The starting design was a helical minibinder of 69 residues, set against a DUF192 domain-containing protein from Terrihabitans. All structures and binding effects described here are computed estimates that would need confirming by experiment.

Target sequence: MTVAAQAAGFSPLTIETKSGAHAFQVEVAADDTTRATGLMYRRTLDADKGMLFDFGRTQPVAMWMQNTYVALDMVFILPDGTVHRVEDHTTPLSTRSIESGVDVRYVLELPAGTADRIGIVRGSKVKHAIIGK

Starting binder sequence: DDEEDYKNVTPEELKELKRIAKKIAKIFKKLDLTDEERFLLFVKLASKYGVNPYFWHVLYKLAMKLFEQ

Here is the predicted structure of the unmutated complex.
Amino acid sequence: MTVAAQAAGFSPLTIETKSGAHAFQVEVAADDTTRATGLMYRRTLDADKGMLFDFGRTQPVAMWMQNTYVALDMVFILPDGTVHRVEDHTTPLSTRSIESGVDVRYVLELPAGTADRIGIVRGSKVKHAIIGK
Amino acid sequence: DDEEDYKNVTPEELKELKRIAKKIAKIFKKLDLTDEERFLLFVKLASKYGVNPYFWHVLYKLAMKLFEQ
Repeated sequence: MTVAAQAAGFSPLTIETKSGAHAFQVEVAADDTTRATGLMYRRTLDADKGMLFDFGRTQPVAMWMQNTYVALDMVFILPDGTVHRVEDHTTPLSTRSIESGVDVRYVLELPAGTADRIGIVRGSKVKHAIIGK
Repeated sequence: DDEEDYKNVTPEELKELKRIAKKIAKIFKKLDLTDEERFLLFVKLASKYGVNPYFWHVLYKLAMKLFEQ
């Protein structure tokens, strides 16, 4: 059964793009400590893995690459799961602030290049158990 | 770019962040921490001081600048 992914702190996430539905296993960062740490210090991030940040309410969000060795795509997501924008191929270890640009509820971090590979753009839909709750 | 980092921070907010950053830097100087331990301690202190997480990247940069002096 699929319980092993949940027991390891991963949960299923789907991204619907023009090329179809694409499945991932994500960690959820829903408190200040886990959001602040994010994917810091990770040596690798598998192509089907990511981290879904939940900020608890819709608000302006600032992300960065402090202590983050793997390049990422950052997907800024509205409360209903709709993608607002993508910041692709972030620079490892950069301390520059990456702003949401509008109020968002979630950010999804994926391996760099994922957005181009599967066609994540504004209007793409992200589905996960916590989105829309 | 420091100006980019401060574009969403009022002068009053920046003054308060600088005050808190000095407290954090003093704590860092008293301890022999690894970079990872120091960042985790930063998160605990920023939360304890009630700083809005939106400003934690500014606060951290200010504290580290003072710590490295």

The binder made its main contacts through its third and fourth helices. From helix 3, Glu36, Phe39 and Val43 met a short target helix and the loop after it. From helix 4, Trp56 leaned on that same target helix, while Tyr54, His57, Tyr60 and Lys61 spread across target loops carrying Pro60, Trp64, Thr95 and Glu99. Each variant was made from the best design so far, called the parent, and compared with it.

The first variant combined D5N and E36Y. The binder's Asp5 had only grazed target Thr95 and Ser97, while its Glu36 rested on target Tyr41. Following these mutations, the target was predicted to be bound less well than by the parent. No reliable bound arrangement emerged, so neither mutation could be singled out.

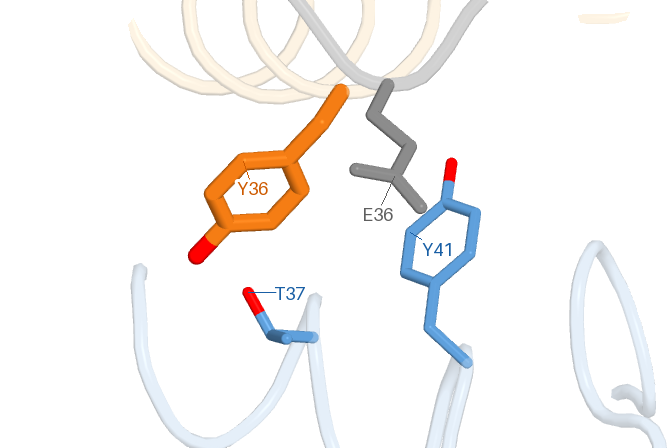
E36Y beside target Thr37 and Tyr41, with the old side chain in gray, the new one in orange and target residues in blue. Throughout, dashed lines are the polar contacts of just the one model drawn; the text goes by what most predictions agree on, which may be fewer bonds.

D5E and E36H changed the same two binder positions, lengthening the peripheral acid and replacing the glutamate on target Tyr41 with histidine. The modelled interaction lost strength against the parent, and the binder's placement was again uncertain. Since D5E kept its charge, one suspicion was that a rigid ring suited position 36 poorly.

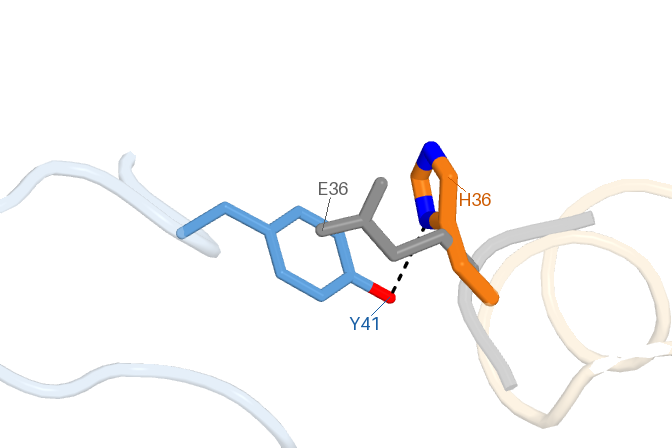
E36H next to target Tyr41.

W56R and H57L replaced two rings on helix 4: the tryptophan lying against target Asp32 and Ala36, and the histidine against target Trp64. They yielded a binder expected to grip the target far less firmly than the parent. There was no trustworthy complex to inspect, but giving up two flat packing surfaces at once was a plausible cause.

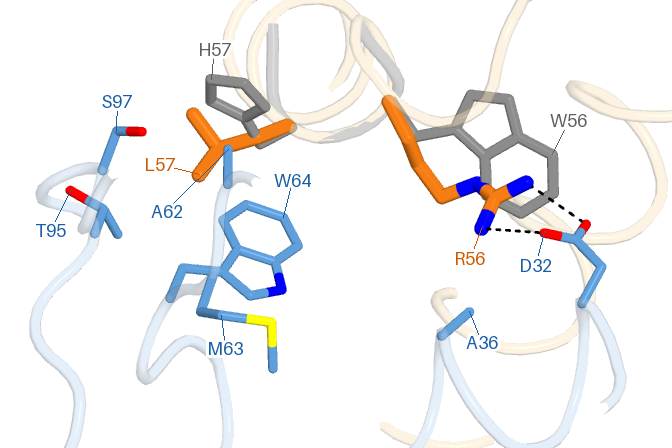
W56R and H57L among target residues including Asp32, Ala36 and Trp64.

E4D and P11E came next. Binder Glu4 had brushed target Arg96, and binder Pro11 had no lasting contact with the target. The pair was predicted to roughly preserve affinity, and the parent was retained. Neither new residue held a contact, which fitted their distance from the main interface. Hydrogen bonds appeared from binder His57 to target Ser97 and from binder Lys61 to target Thr95, with no evident benefit.

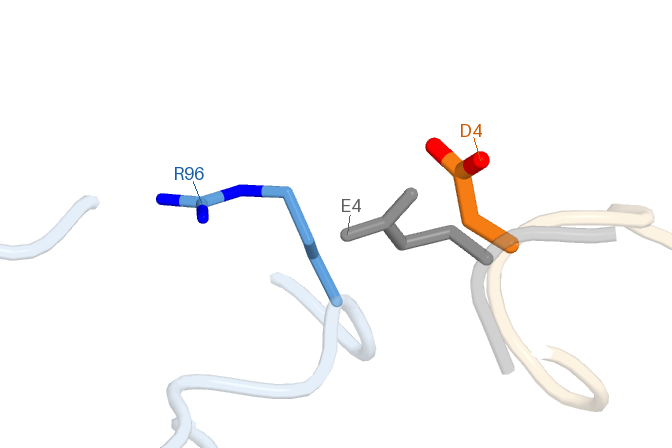
E4D near target Arg96.

V43N put a polar amide in place of the valine that sat on target Thr33 and Ala36. Computed binding deteriorated sharply, and the binder could not be placed with confidence. Burying an amide costs it its hydrogen bonds to water, and the methyl group of a target alanine would probably have offered nothing in return.

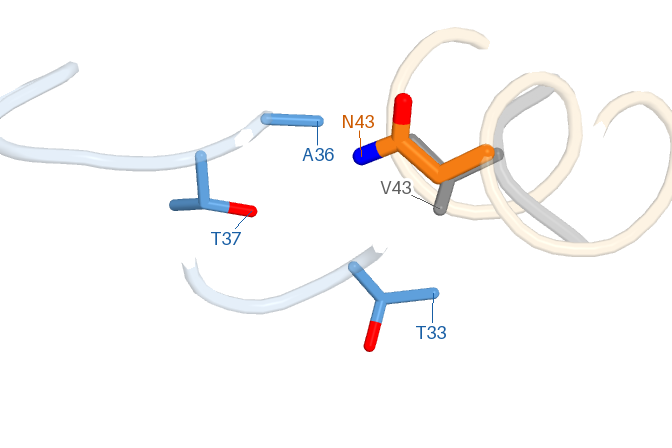
V43N facing target Thr33, Ala36 and Thr37.

P53Q changed a proline at the start of helix 4 that had only skimmed target Asp32. With this mutation, the target was predicted to be bound better than by the parent, and the variant became the new parent. Binder Gln53 formed a hydrogen bond to target Arg35, something a proline side chain cannot do and a likely source of the gain. Elsewhere, binder Asn8 and Ser47 gained hydrogen bonds to target Glu99 and Asp32, respectively, while binder Val43 came away from target Thr33.

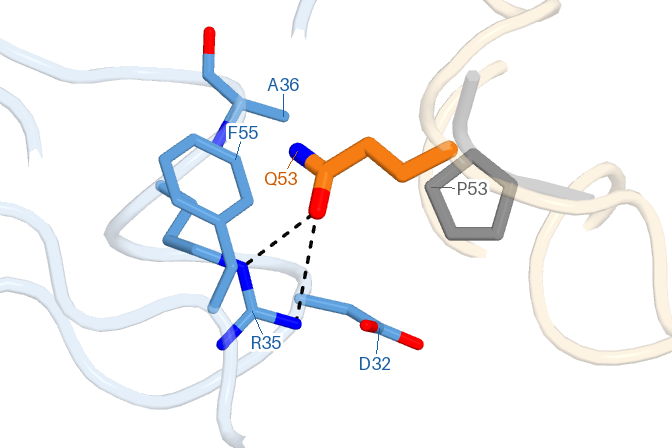
P53Q with target Asp32, Arg35, Ala36 and Phe55.

E36T exchanged the glutamate on target Tyr41 for a shorter, neutral residue. The modelled interaction kept about the strength of the parent, and the mutation was not carried forward. Threonine still lay against the tyrosine, and binder Ser47 settled more closely onto target Asp32. The negative charge at binder position 36 was apparently dispensable.

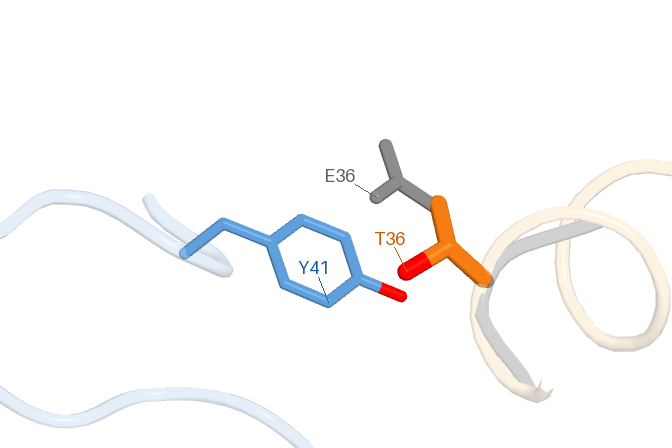
E36T alongside target Tyr41.

D5P and E36S replaced the aspartate that lightly touched target Thr95, Arg96 and Ser97, together with the glutamate on target Tyr41. The resulting binder was predicted to hold the target less firmly than the parent. Its Pro5 made no persistent contact, and its Ser36 hardly reached the tyrosine. Serine may have been too small to cover the ring as threonine had, though the proline could also have disturbed helix 1.

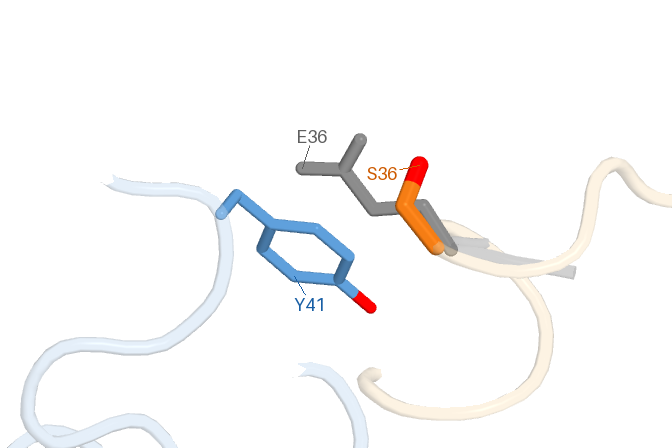
E36S and target Tyr41.

F39W enlarged the binder ring that lay against target Ala36 and Met40. Compared with the parent, it was predicted to reduce affinity. The tryptophan kept both partners and also reached target Trp64, so the contacts alone did not explain the loss. Perhaps the larger ring fitted awkwardly in a space that suited phenylalanine.

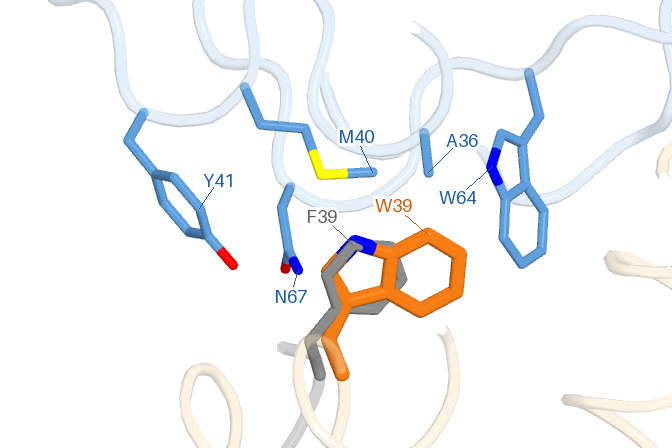
F39W among target residues including Ala36, Met40 and Trp64.

V43A and Y54H shrank two binder side chains. Val43 had rested on target Ala36, while Tyr54 lay along target Pro60, Val61, Ala62 and Glu99 and hydrogen-bonded to that glutamate. Predicted binding deteriorated. The alanine touched target Thr33 instead of Ala36, and the histidine kept the hydrogen bond and most of the packing, losing only that against Glu99. Reduced surface coverage probably outweighed new contacts from binder Ser47 to target Asp32 and binder Gln53 to target Phe55, but either mutation could have been responsible.

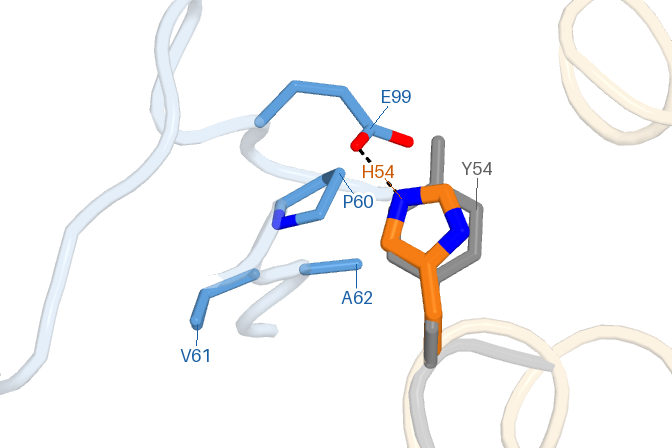
Y54H beside target Pro60, Val61, Ala62 and Glu99.

F39M and L40F altered neighbors on helix 3: the phenylalanine on target Ala36 and Met40, and a leucine that just reached target Thr37. After these mutations, the target was expected to be bound much less well than by the parent. No dependable bound structure emerged to show whether the lost ring or the added bulk mattered more.

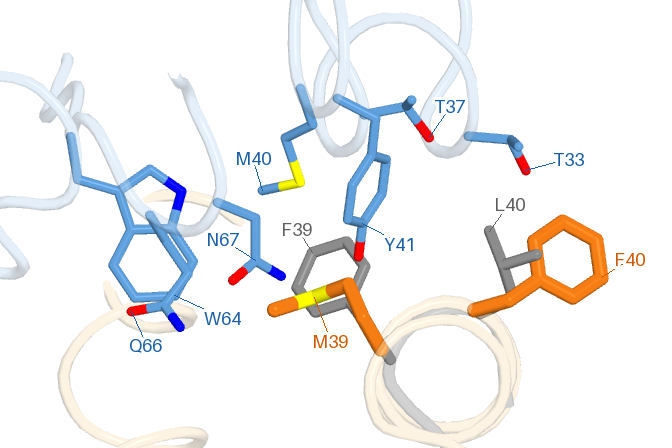
F39M and L40F with target residues including Thr37, Met40 and Trp64.

F39M was then made alone, removing the ring from target Ala36 and Met40 while leaving binder Leu40 intact. The computed interaction lost a great deal of strength against the parent, so this mutation was enough for a large drop. Methionine touched target Met40, Trp64 and Gln66 but left Ala36. Binder Val43 and Tyr60 picked up target Thr33 and Gln66, respectively, and binder Asn8 lost its hydrogen bond to target Glu99. Together with F39W, this suggested that the site preferred the particular size and shape of phenylalanine.

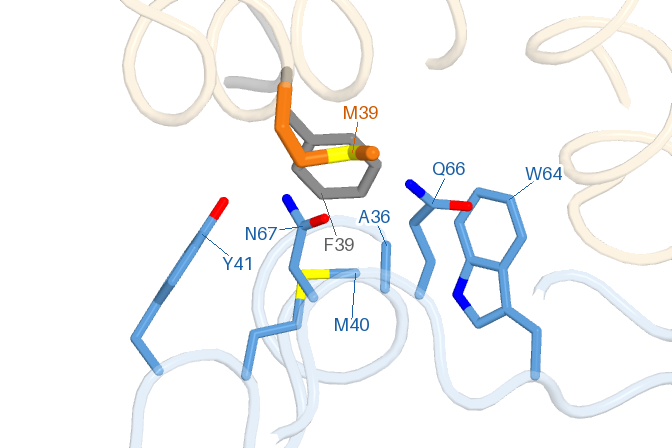
F39M with target residues including Ala36, Met40, Trp64 and Gln66.

Q53R and Y54R put arginines in place of the glutamine bonded to target Arg35 and the tyrosine spanning target Pro60 to Ala62 and Glu99. They yielded a binder with a far weaker predicted grip than the parent's, and no convincing placement. A positive charge at position 53 might have been repelled by target Arg35, while position 54 lost the ring that had covered the target loop.

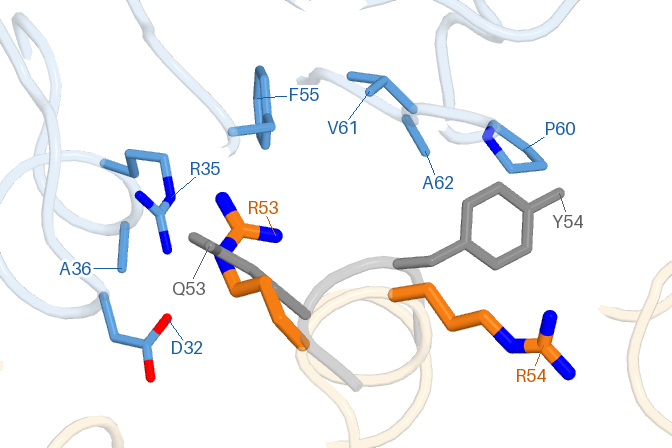
Q53R and Y54R near target residues including Arg35, Pro60, Val61 and Ala62.

E36K and W56Y reversed the charge of the residue on target Tyr41 and trimmed the ring on target Asp32 and Ala36. The pair was predicted to enhance affinity, and both mutations passed into the new parent. Binder Lys36 still lay on Tyr41, and binder Tyr56 kept only the alanine contact. Nearby, binder Ser47 and Gln53 packed against target Asp32 and Arg35, respectively, and binder Asn52 gained a hydrogen bond to target Gln59. The smaller ring may have let this region seat more closely, although neither mutation was tested alone.

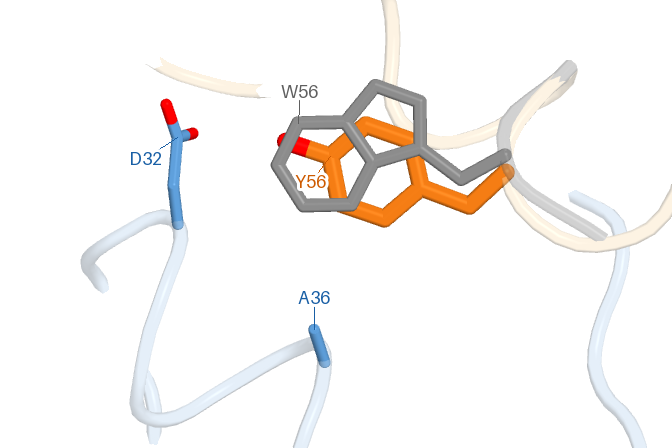
W56Y beside target Asp32 and Ala36.

K36E and N52S restored glutamate at the contact with target Tyr41 and shortened the loop asparagine bonded to target Gln59. Modelled binding deteriorated relative to the parent. The glutamate still covered the tyrosine, but the serine scarcely reached Gln59. The missing hydrogen bond offered a likely explanation, though the charge reversal could have contributed.

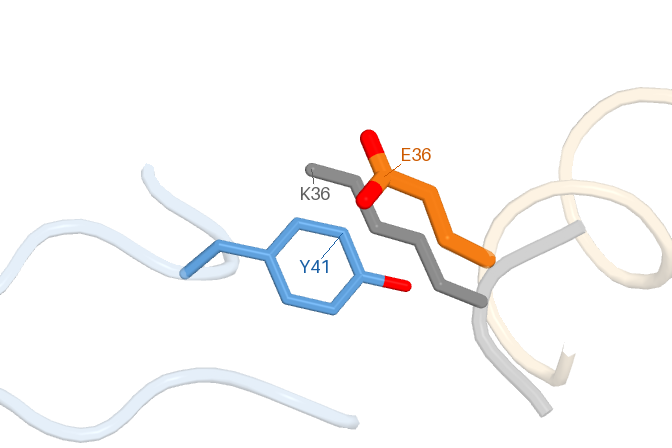
K36E next to target Tyr41.

V43L and Y60K lengthened the side chain on target Ala36 and replaced the ring resting on target Trp64. Following these mutations, the target was predicted to be bound far more weakly than by the parent. Both new residues kept those partners, and target Gln66 gained a hydrogen bond from the lysine and a contact from binder Phe39. However, binder Ser47 and Tyr56 lost their packing on target Asp32 and Ala36, and binder Gln53 lost a hydrogen bond to target Arg35. These losses all fell on the target helix, suggesting that leucine wedged it away, although the lysine's share could not be separated.

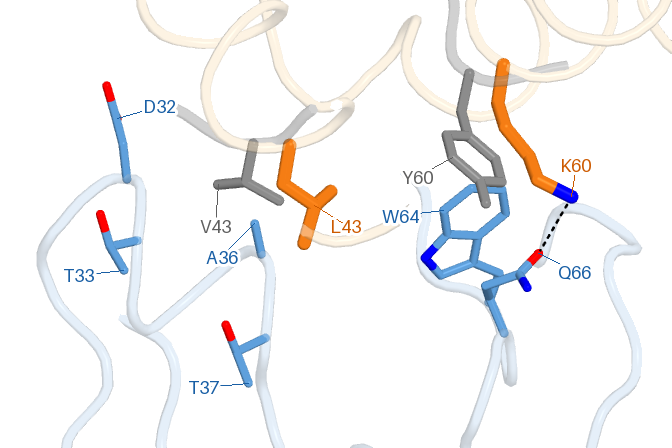
V43L and Y60K with target residues including Asp32, Ala36, Trp64 and Gln66.

Q53V replaced a glutamine that by now hydrogen-bonded to both the backbone and side chain of target Arg35 and nestled against that residue and Ala36. The variant's predicted interaction was much weaker than the parent's. Valine touched target Phe55 instead, and binder Lys61 gained contact with target Trp64. A short, nonpolar side chain could not supply the glutamine's hydrogen bonds, which probably accounted for the drop.

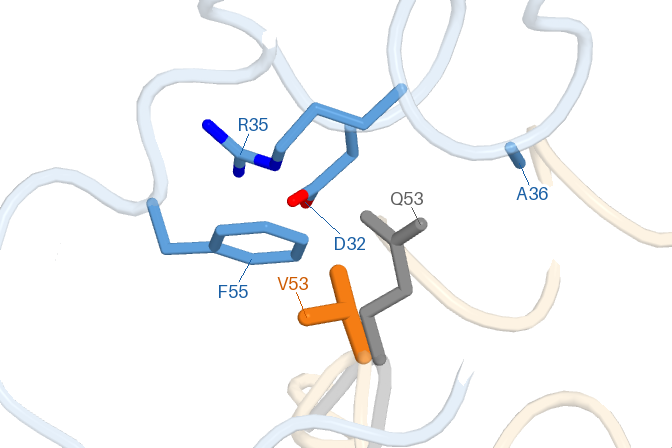
Q53V with target Asp32, Arg35, Ala36 and Phe55.

H57M swapped the histidine against target Trp64 and Ser97 for a flexible, nonpolar chain. It yielded a binder expected to grip less firmly than the parent, which stayed in place. Methionine kept both partners, so the contacts left the loss unexplained. A flat, polar ring may simply have been a closer match for a site between a tryptophan and a serine.

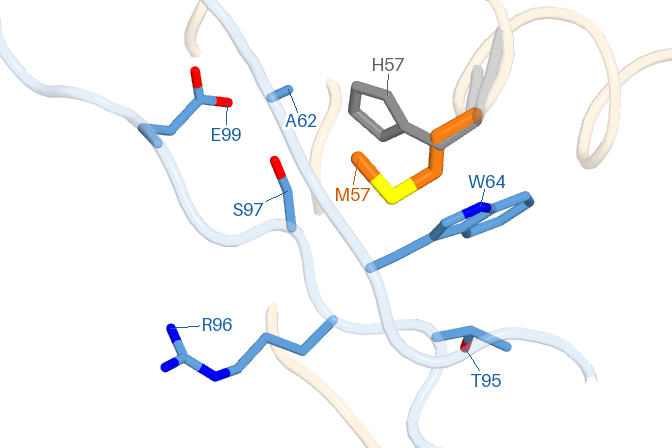
H57M among target residues including Trp64, Thr95 and Ser97.

The best design overall carried E36K, P53Q and W56Y. It was predicted to bind far better than the starting design, and its interface was modelled with confidence.

Final binder sequence: DDEEDYKNVTPEELKELKRIAKKIAKIFKKLDLTDKERFLLFVKLASKYGVNQYFYHVLYKLAMKLFEQ

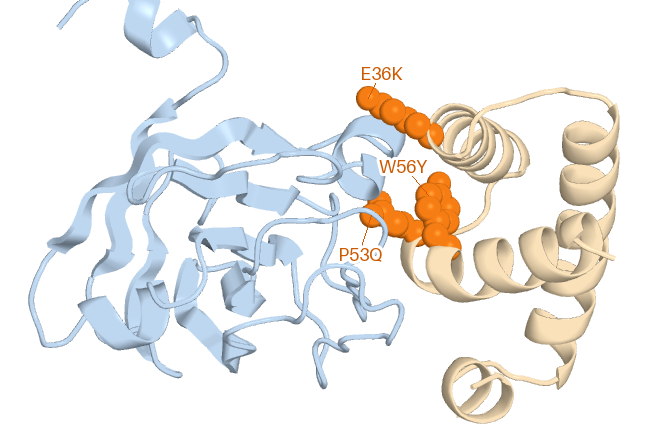
The whole final complex, with the target in pale blue, the binder in pale orange and side chains that differ from the start as orange spheres.

Taken together, the predictions favored a binder that sat closely against the short target helix and secured that fit with hydrogen bonds. The clearest case was glutamine at binder position 53, reaching target Arg35, accompanied by binder Ser47 on target Asp32 and binder Asn52 on target Gln59. The nonpolar contacts beside them appeared sensitive to shape: phenylalanine was preferred at binder position 39, against target Met40, and valine at position 43, against target Ala36. Tyrosine at binder position 56 and lysine at 36 were favored as a pair, and threonine could stand in for the original glutamate on target Tyr41.

Across the target loops, the favored design kept its rings, with binder Tyr54 along target Pro60 to Ala62 and Glu99, and binder His57 and Tyr60 against target Trp64. Binder Lys61 added a hydrogen bond to the backbone of target Thr95. Single mutations argued against tryptophan or methionine at binder position 39, asparagine at 43, valine at 53 and methionine at 57. Paired mutations warned, less directly, against resizing binder Val43 or removing the rings at 54, 56 and 60, and extra contacts elsewhere did not make up for a disturbed fit along the target helix.